# Antibody variants against a bacterial CPCC domain protein

The target was a bacterial cysteine-rich CPCC domain-containing protein: MIIIQCPCCGYYTISVDETQDIIIDFCEVCGWQYDWVAQKYPDRIIGPNHISLNDAKKYYKIFGVCCEGLRKNDWRDPLPEEFPENNS

The starting binder was an antibody Fv with a heavy and a light chain: VH: QITLKESGPTLVKPTQTLTLTCTVSGFSLTSNDVHWIRQPPGKALEWLGVILSFSSKWYNAAFMSRLTITKDNSKNQVVLTMNNMDPVDTATYYCARDAEDDPYLEYWGQGTLVTVSS VL: DIQMTQSPSSLSASVGDRVTITCKASQDINEFLAWYQQKPGKAPKLLIYDATSRQTGVPDRFSGSGYGTDFTFTISSLQPEDIATYFCQQYYDRPFTFGQGTKLEIK

This is the structural model for those sequences.
């Protein structure tokens, strides 16, 4: 099992298997549902999150969640092992 | 000229594994994504999955338990493997390349009919 | 999964007629809808992407409209070479899904 960065908040919260077969997964910190379409087309409002990836990053910086309709209190803070500087 | 061509067996017995190869030309698999789609006779097209330029894969959940997509960038080949074939899997199988700006399917292979019967 | 309901399933029209085919999505897909033409024994050919944009080399008589859940594909003046099956596809969210197709014939 490999842990990768959430493309929205940057913390290491997304799990993929060792063959890199991707299952639908979500970030427990910002609520972003992992979606290759949104990553490939980051300015389009496309995919299950109903916001573009680039707008979700901005939203996260301001409100602590990836999009409107989520409440910060429903999501957890990042764990120490999830910080980018602790994954190299 | 961008082309995709499917090749492999046209007849498979129930329970056997299907292996199809999509050979591409005119573009690089290191820069482009390739999808697999099938069309049962007289029915709607079904999206099976995609292999991305960085080799990540995404499958339709309906087929995920028996579907594998792989590629060899140097051979310009994308390979579909589907286990435990059943007569309902009889279909024309296509590979396709999506577009740069959105994931609509811009270029399609000619398709190959695969019949699953005893 | 997002279901695409296409109508009609078949259509008979005369050369020069205006032809209209519709697709309805089971949820909002914004503009992320394509229309394809498929002739017997041939691969699908992309005609319209992003609901309204004509692919390069596609004649002006083909057009698309709509946003959200309701989409329309129009052939303004039917030509003999337009005999084919037409289908829509959403690419808003996976799995990408297709309408069942509309078989178009000349009277």

The site was made mostly of target loops, which carried T19 through I22, D25, Q33 through D35, Y41, R44 through P48, and H50. Strands contributed I4 and V16, while W36, V37 and K40 were helical.

No experiment stands behind these structures or binding outcomes; all are computed predictions. Numbering is sequential along each chain and follows no antibody scheme. Each variant was built on the best design so far, called the template.

## 1. Heavy S to L at position 56 and D to E at position 102

These edits fell in CDR-H2 and CDR-H3, respectively. The starting Fv could not be placed reliably on the target, so neither old residue had assignable contacts. The pair's predicted effect on binding, judged against the start, was an improvement, and this variant became the template.

Heavy L56 lay against target V16, Q20 and Y34. Heavy E102 formed a salt bridge with target R44 and a hydrogen bond from its backbone to target Y41. Leucine plausibly covered a partly nonpolar patch better than serine, and glutamate reaches farther than aspartate, but neither edit was tested alone.

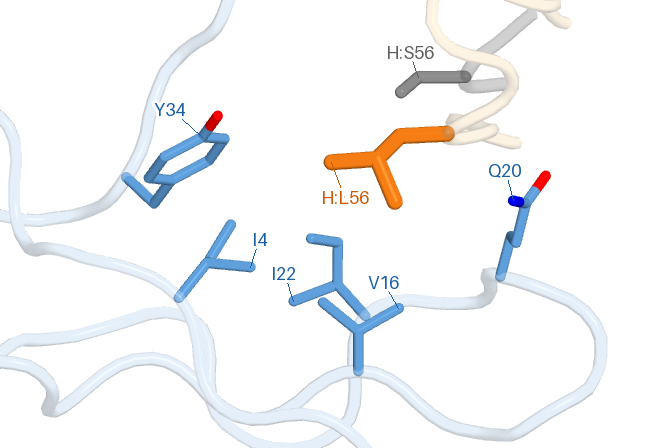
Heavy S to L at position 56, with the old side chain gray, the new one orange, and target I4, V16, Q20, I22 and Y34 blue. The close-ups each come from a single predicted structure, whose polar contacts are dashed; some don't hold up in repeat predictions, and the text doesn't count them.

## 2. Light D to Y at position 93

Light D93, in CDR-L3, rested against target P48. Swapping in tyrosine was predicted to leave the Fv a far weaker binder. No dependable complex emerged, so there were no new contacts to inspect. The ring may have been too large for the space beside the proline, or the lost carboxylate may have mattered.

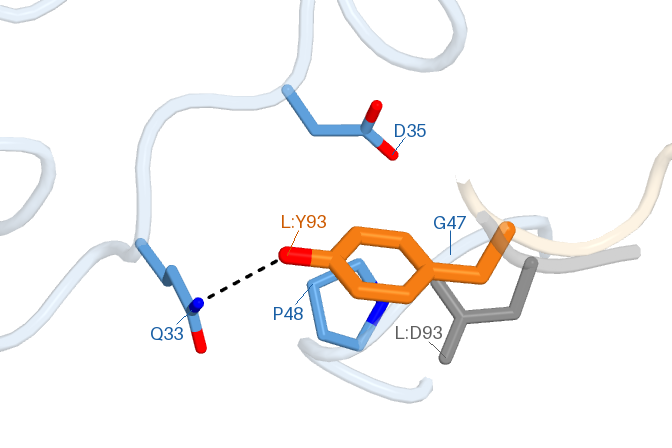
Light D to Y at position 93, with target Q33, D35, G47 and P48.

## 3. Light Y to H at position 92

Light Y92, also in CDR-L3, lay against target I46 and H50, hydrogen-bonded to that histidine, and shared a main-chain hydrogen bond with target G47. The histidine variant's predicted affinity sank far below the template's. Its placement on the target was uncertain. A smaller, more polar ring probably could not reproduce tyrosine's fit against this loop.

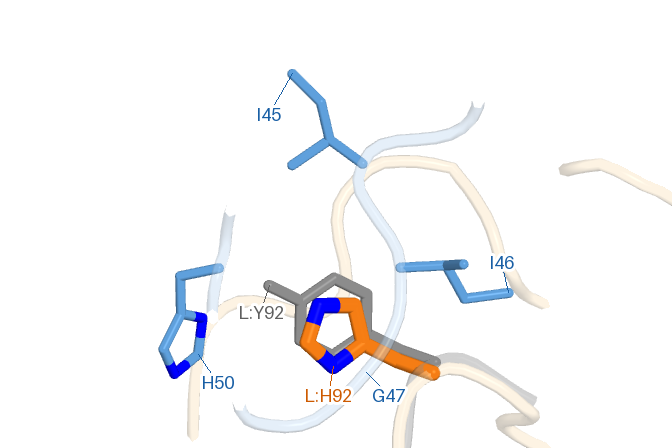
Light Y to H at position 92, with target I45, I46, G47 and H50.

## 4. Heavy S to Y at position 55

Heavy S55, in CDR-H2, only grazed target Q20. Relative to the template, tyrosine greatly weakened the modelled association. No trustworthy binding geometry remained. With so little contact to lose, the likelier trouble was accommodating a bulky, rigid ring.

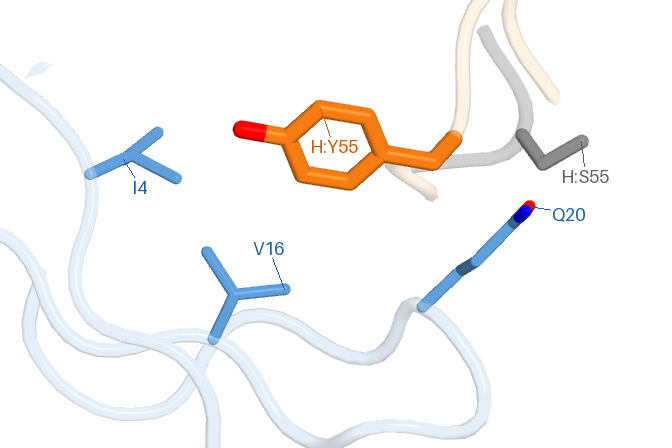
Heavy S to Y at position 55, with target I4, V16 and Q20.

## 5. Light D to S at position 93

This edit put a small, neutral residue where light D93 met target P48. Judged against the template, it conferred sharply diminished predicted binding. The Fv could not be positioned with confidence. Since serine and tyrosine both fared badly, bulk alone was a poor explanation. Aspartate may have supported the shape or charge balance of CDR-L3, though its contact with the proline did not show this.

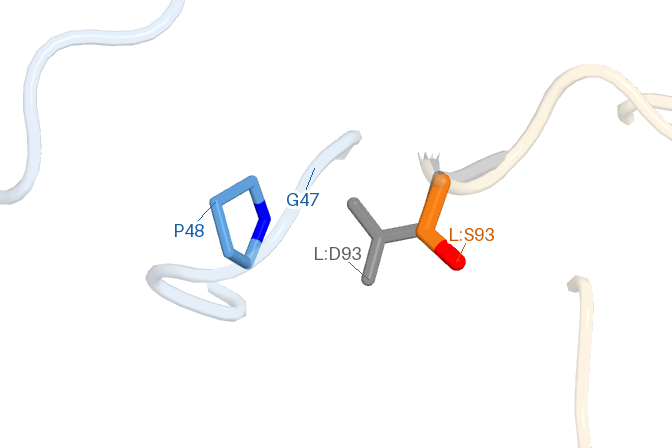
Light D to S at position 93, overlaid on the template's pose, with target G47 and P48.

## 6. Heavy W to S at position 58

Heavy W58, in CDR-H2, nestled against target I22, Y34 and W36. The computed effect of serine on binding, judged against the template, was a large reduction. The model gave no reliable complex. Serine was presumably too short to engage this hydrophobic cluster or supply a useful polar contact in exchange.

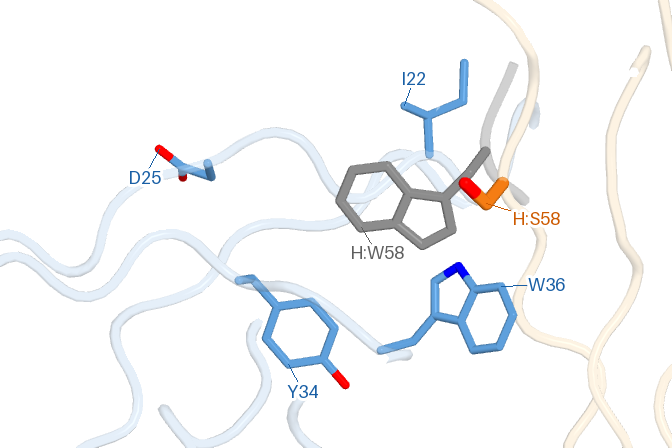
Heavy W to S at position 58, with target I22, D25, Y34 and W36.

## 7. Light Y to I at position 92

Here an aliphatic residue replaced light Y92, which engaged target I46, G47 and H50. Swapping in isoleucine left a much weaker binder in the prediction. The bound arrangement was unresolved. Hydrophobicity alone seemed insufficient, as isoleucine has neither a flat ring nor a side-chain group able to hydrogen-bond.

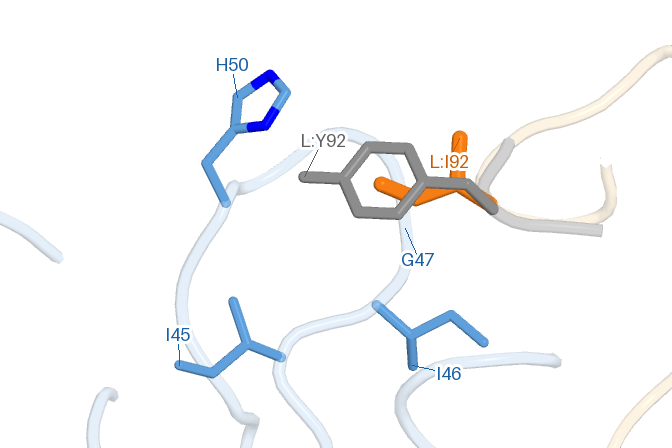
Light Y to I at position 92, with target I45, I46, G47 and H50.

## 8. Heavy Y to E at position 59

Heavy Y59, in CDR-H2, made only glancing contact with target D21. The glutamate variant's expected affinity fell far below the template's. It had no convincing placement. So marginal a contact did not explain the loss; repulsion from target D21 and disturbed packing within the heavy chain were both possible.

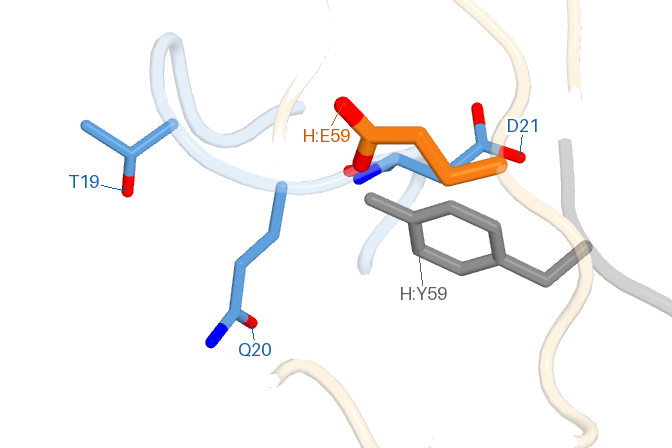
Heavy Y to E at position 59, with target T19, Q20 and D21.

## 9. Light N to P at position 30

Light N30, in CDR-L1, hydrogen-bonded to the backbone of target I45. Relative to the template, proline severely weakened the predicted association. New contacts could not be assigned. Proline cannot donate a hydrogen bond and restricts the backbone, so it may have both removed the bond and reshaped the loop.

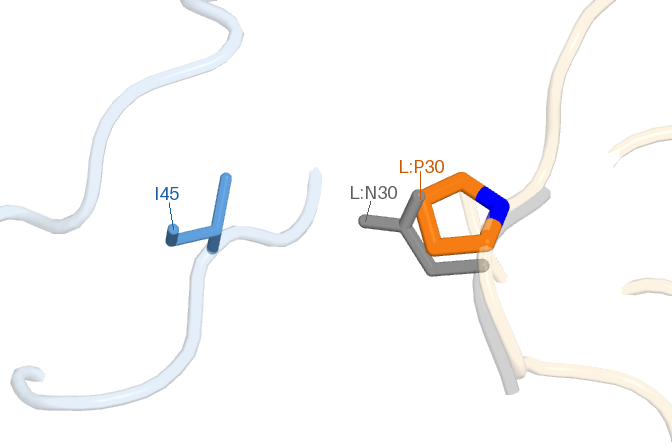
Light N to P at position 30, with target I45.

## 10. Light Y to S at position 92

This edit kept a hydroxyl but removed the ring that light Y92 laid against target I46 and H50. Judged against the template, serine conferred greatly diminished binding in the model. No well-defined complex was obtained. Taken with histidine and isoleucine, this suggested that the position needed tyrosine's combination of aromatic surface and a far-reaching hydroxyl.

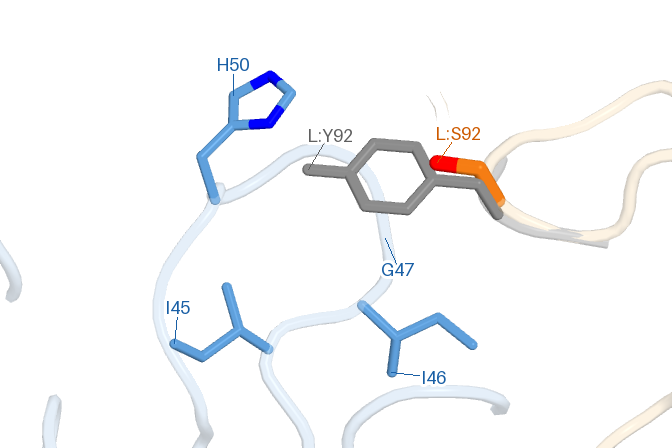
Light Y to S at position 92, with target I45, I46, G47 and H50.

## 11. Light R to P at position 94

Light R94, in CDR-L3, formed a salt bridge with target D35 and a hydrogen bond to the backbone of target Y34. The predicted effect of proline was a steep reduction in binding from the template. The Fv's orientation became uncertain. Proline could supply neither interaction and may also have distorted the loop carrying light Y92 and D93.

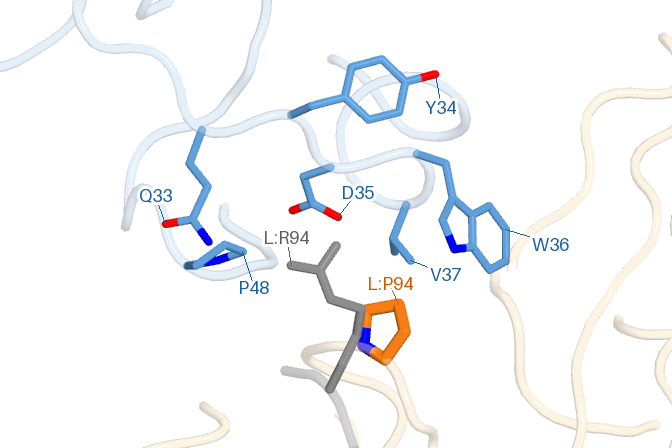
Light R to P at position 94, with target Q33 through V37 and P48.

## 12. Heavy F to D at position 54

Heavy F54, in CDR-H2, just brushed target Q20. Swapping in aspartate was predicted to make the Fv a stronger binder, and the edit was carried into the template.

Heavy D54 likewise only skimmed target Q20, but CDR-H3 contacts shifted. Heavy D101 came against target Y41, which lost its contact with heavy P103 and its bond to the heavy E102 backbone. The salt bridge from heavy D98 to target K40 also disappeared. These changes did not readily explain the gain, although a charged residue may have suited a peripheral position better than phenylalanine.

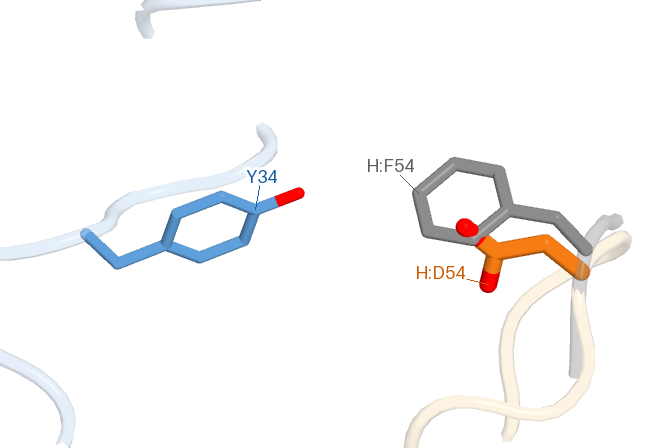
Heavy F to D at position 54, with target Y34.

## 13. Heavy S to L at position 55

Heavy S55 still made only faint contact with target Q20. The leucine variant's predicted affinity stayed about level with the template's, and serine was retained. Leucine did settle against target Q20, but nonpolar contact with a polar side chain apparently bought little. It may have been easier to accommodate than tyrosine, though the templates differed.

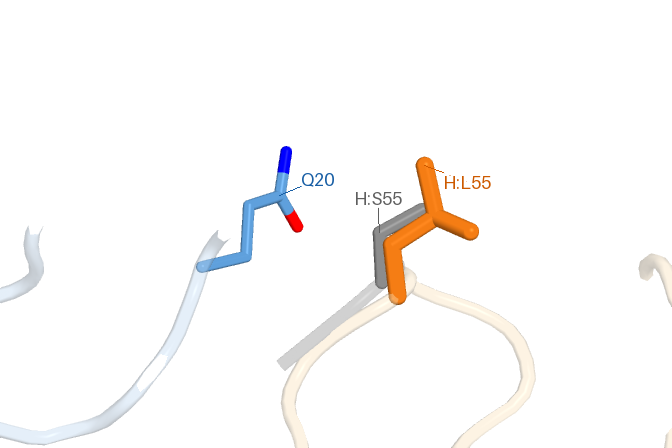
Heavy S to L at position 55, with target Q20.

## 14. Heavy P to V at position 103

Heavy P103, in CDR-H3, leaned on target V37. Relative to the template, valine greatly strengthened the computed association, and this variant became the template.

Heavy V103 contacted target V37, K40 and Y41, and its backbone hydrogen-bonded to that tyrosine. Heavy D98 regained its salt bridge with target K40, while heavy E102 gained hydrogen bonds to target Y41 and, through its own backbone, target K40. In exchange, heavy E102 lost its bridge to target R44, heavy D101 left target Y41, and heavy W58 left target D25. Replacing proline frees a backbone amide and relaxes the chain, which probably let CDR-H3 fit the helix more closely.

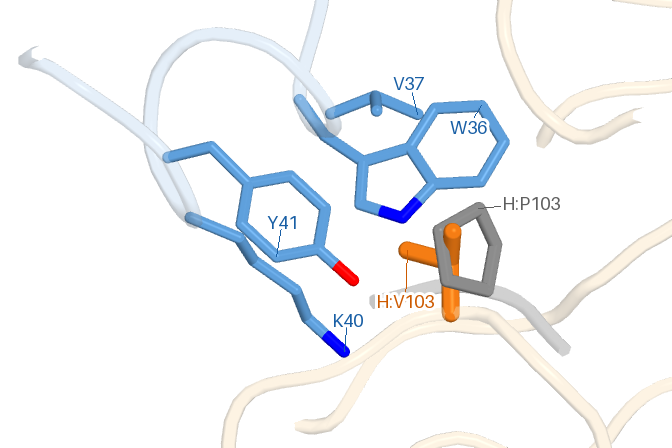
Heavy P to V at position 103, with target W36, V37, K40 and Y41.

## 15. Heavy S to G at position 55 and W to Q at position 58

In this template, heavy S55 hydrogen-bonded to target Q20, and heavy W58 lay against target I22, Y34 and W36. Judged against it, the two edits conferred essentially no change in predicted binding, and neither was kept.

Heavy G55 had no persistent contact, while heavy Q58 hydrogen-bonded to target W36. New contacts joined heavy V103 to target W36 and light R94 to target V37, and light Y92 gained a hydrogen bond to the target G47 backbone. Heavy W47 lost target W36, light F96 lost target V37, and light R94 lost a salt bridge to target D25. Glutamine's reach may have allowed compensation that serine at heavy 58 could not, but the accompanying edit and newer template clouded that comparison.

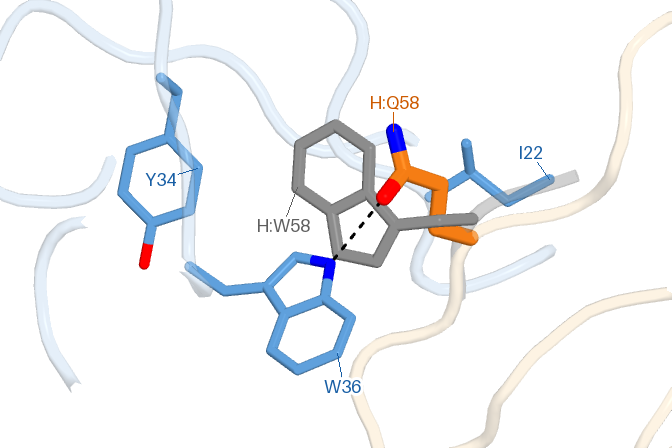
Heavy W to Q at position 58, with target I22, Y34 and W36.

## 16. Light F to G at position 96

Light F96, in CDR-L3, pressed against target W36 and V37. The predicted effect of glycine on binding, judged against the template, was a reduction. Glycine made no lasting target contact, and heavy S55 lost its bond to target Q20. Light F32 reached target Y41 and light Y92 gained a bond to the target G47 backbone, but these apparently did not offset the gap left by the ring.

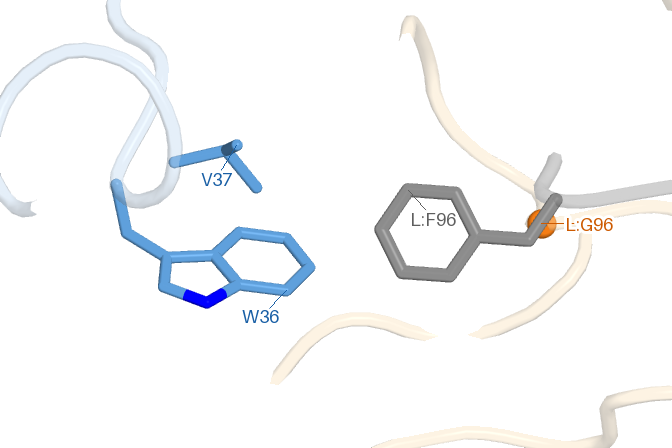
Light F to G at position 96, with target W36 and V37.

## The best design and what the target wanted

Variant 14 was the best overall, with far stronger predicted binding than the start: VH: QITLKESGPTLVKPTQTLTLTCTVSGFSLTSNDVHWIRQPPGKALEWLGVILSDSLKWYNAAFMSRLTITKDNSKNQVVLTMNNMDPVDTATYYCARDAEDEVYLEYWGQGTLVTVSS VL: DIQMTQSPSSLSASVGDRVTITCKASQDINEFLAWYQQKPGKAPKLLIYDATSRQTGVPDRFSGSGYGTDFTFTISSLQPEDIATYFCQQYYDRPFTFGQGTKLEIK

Its edits were all in the heavy chain: F to D at position 54, S to L at 56, D to E at 102 and P to V at 103.

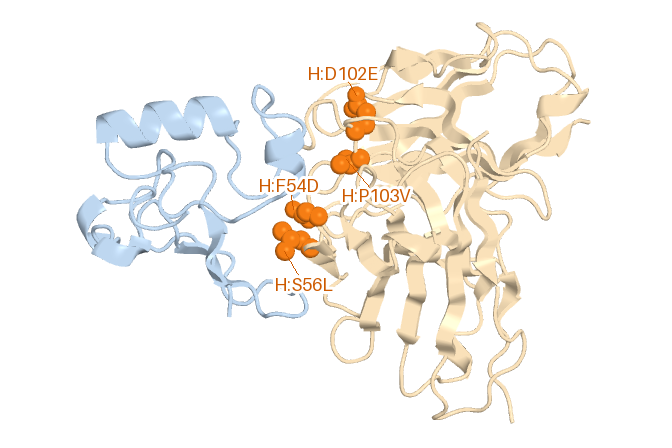
The final complex, with the target pale blue, the binder pale orange, and side chains that differ from the start as orange spheres.

The predictions favored a hydrophobic center, with heavy W47, V50, L52 and W58 and light F96 around target W36. Beside it, they favored valine over proline at heavy 103, against target V37, K40 and Y41. Heavy L56 covered target V16 and I22, although its benefit was seen only together with heavy E102.

Complementary charges surrounded that center. Heavy D33 and D98 met target K40, light E31 and D50 met target R44, heavy K57 met target D21, and light R94 met target D25 and D35. Of these, only light R94 was edited.

The models also favored keeping tyrosine at light 92 and heavy 59, aspartate at light 93 and heavy 54, and a hydrogen-bonding asparagine at light 30. They argued against proline at light 30 or 94, tyrosine at heavy 55, and cutting heavy W58 or light F96 down to a very small residue.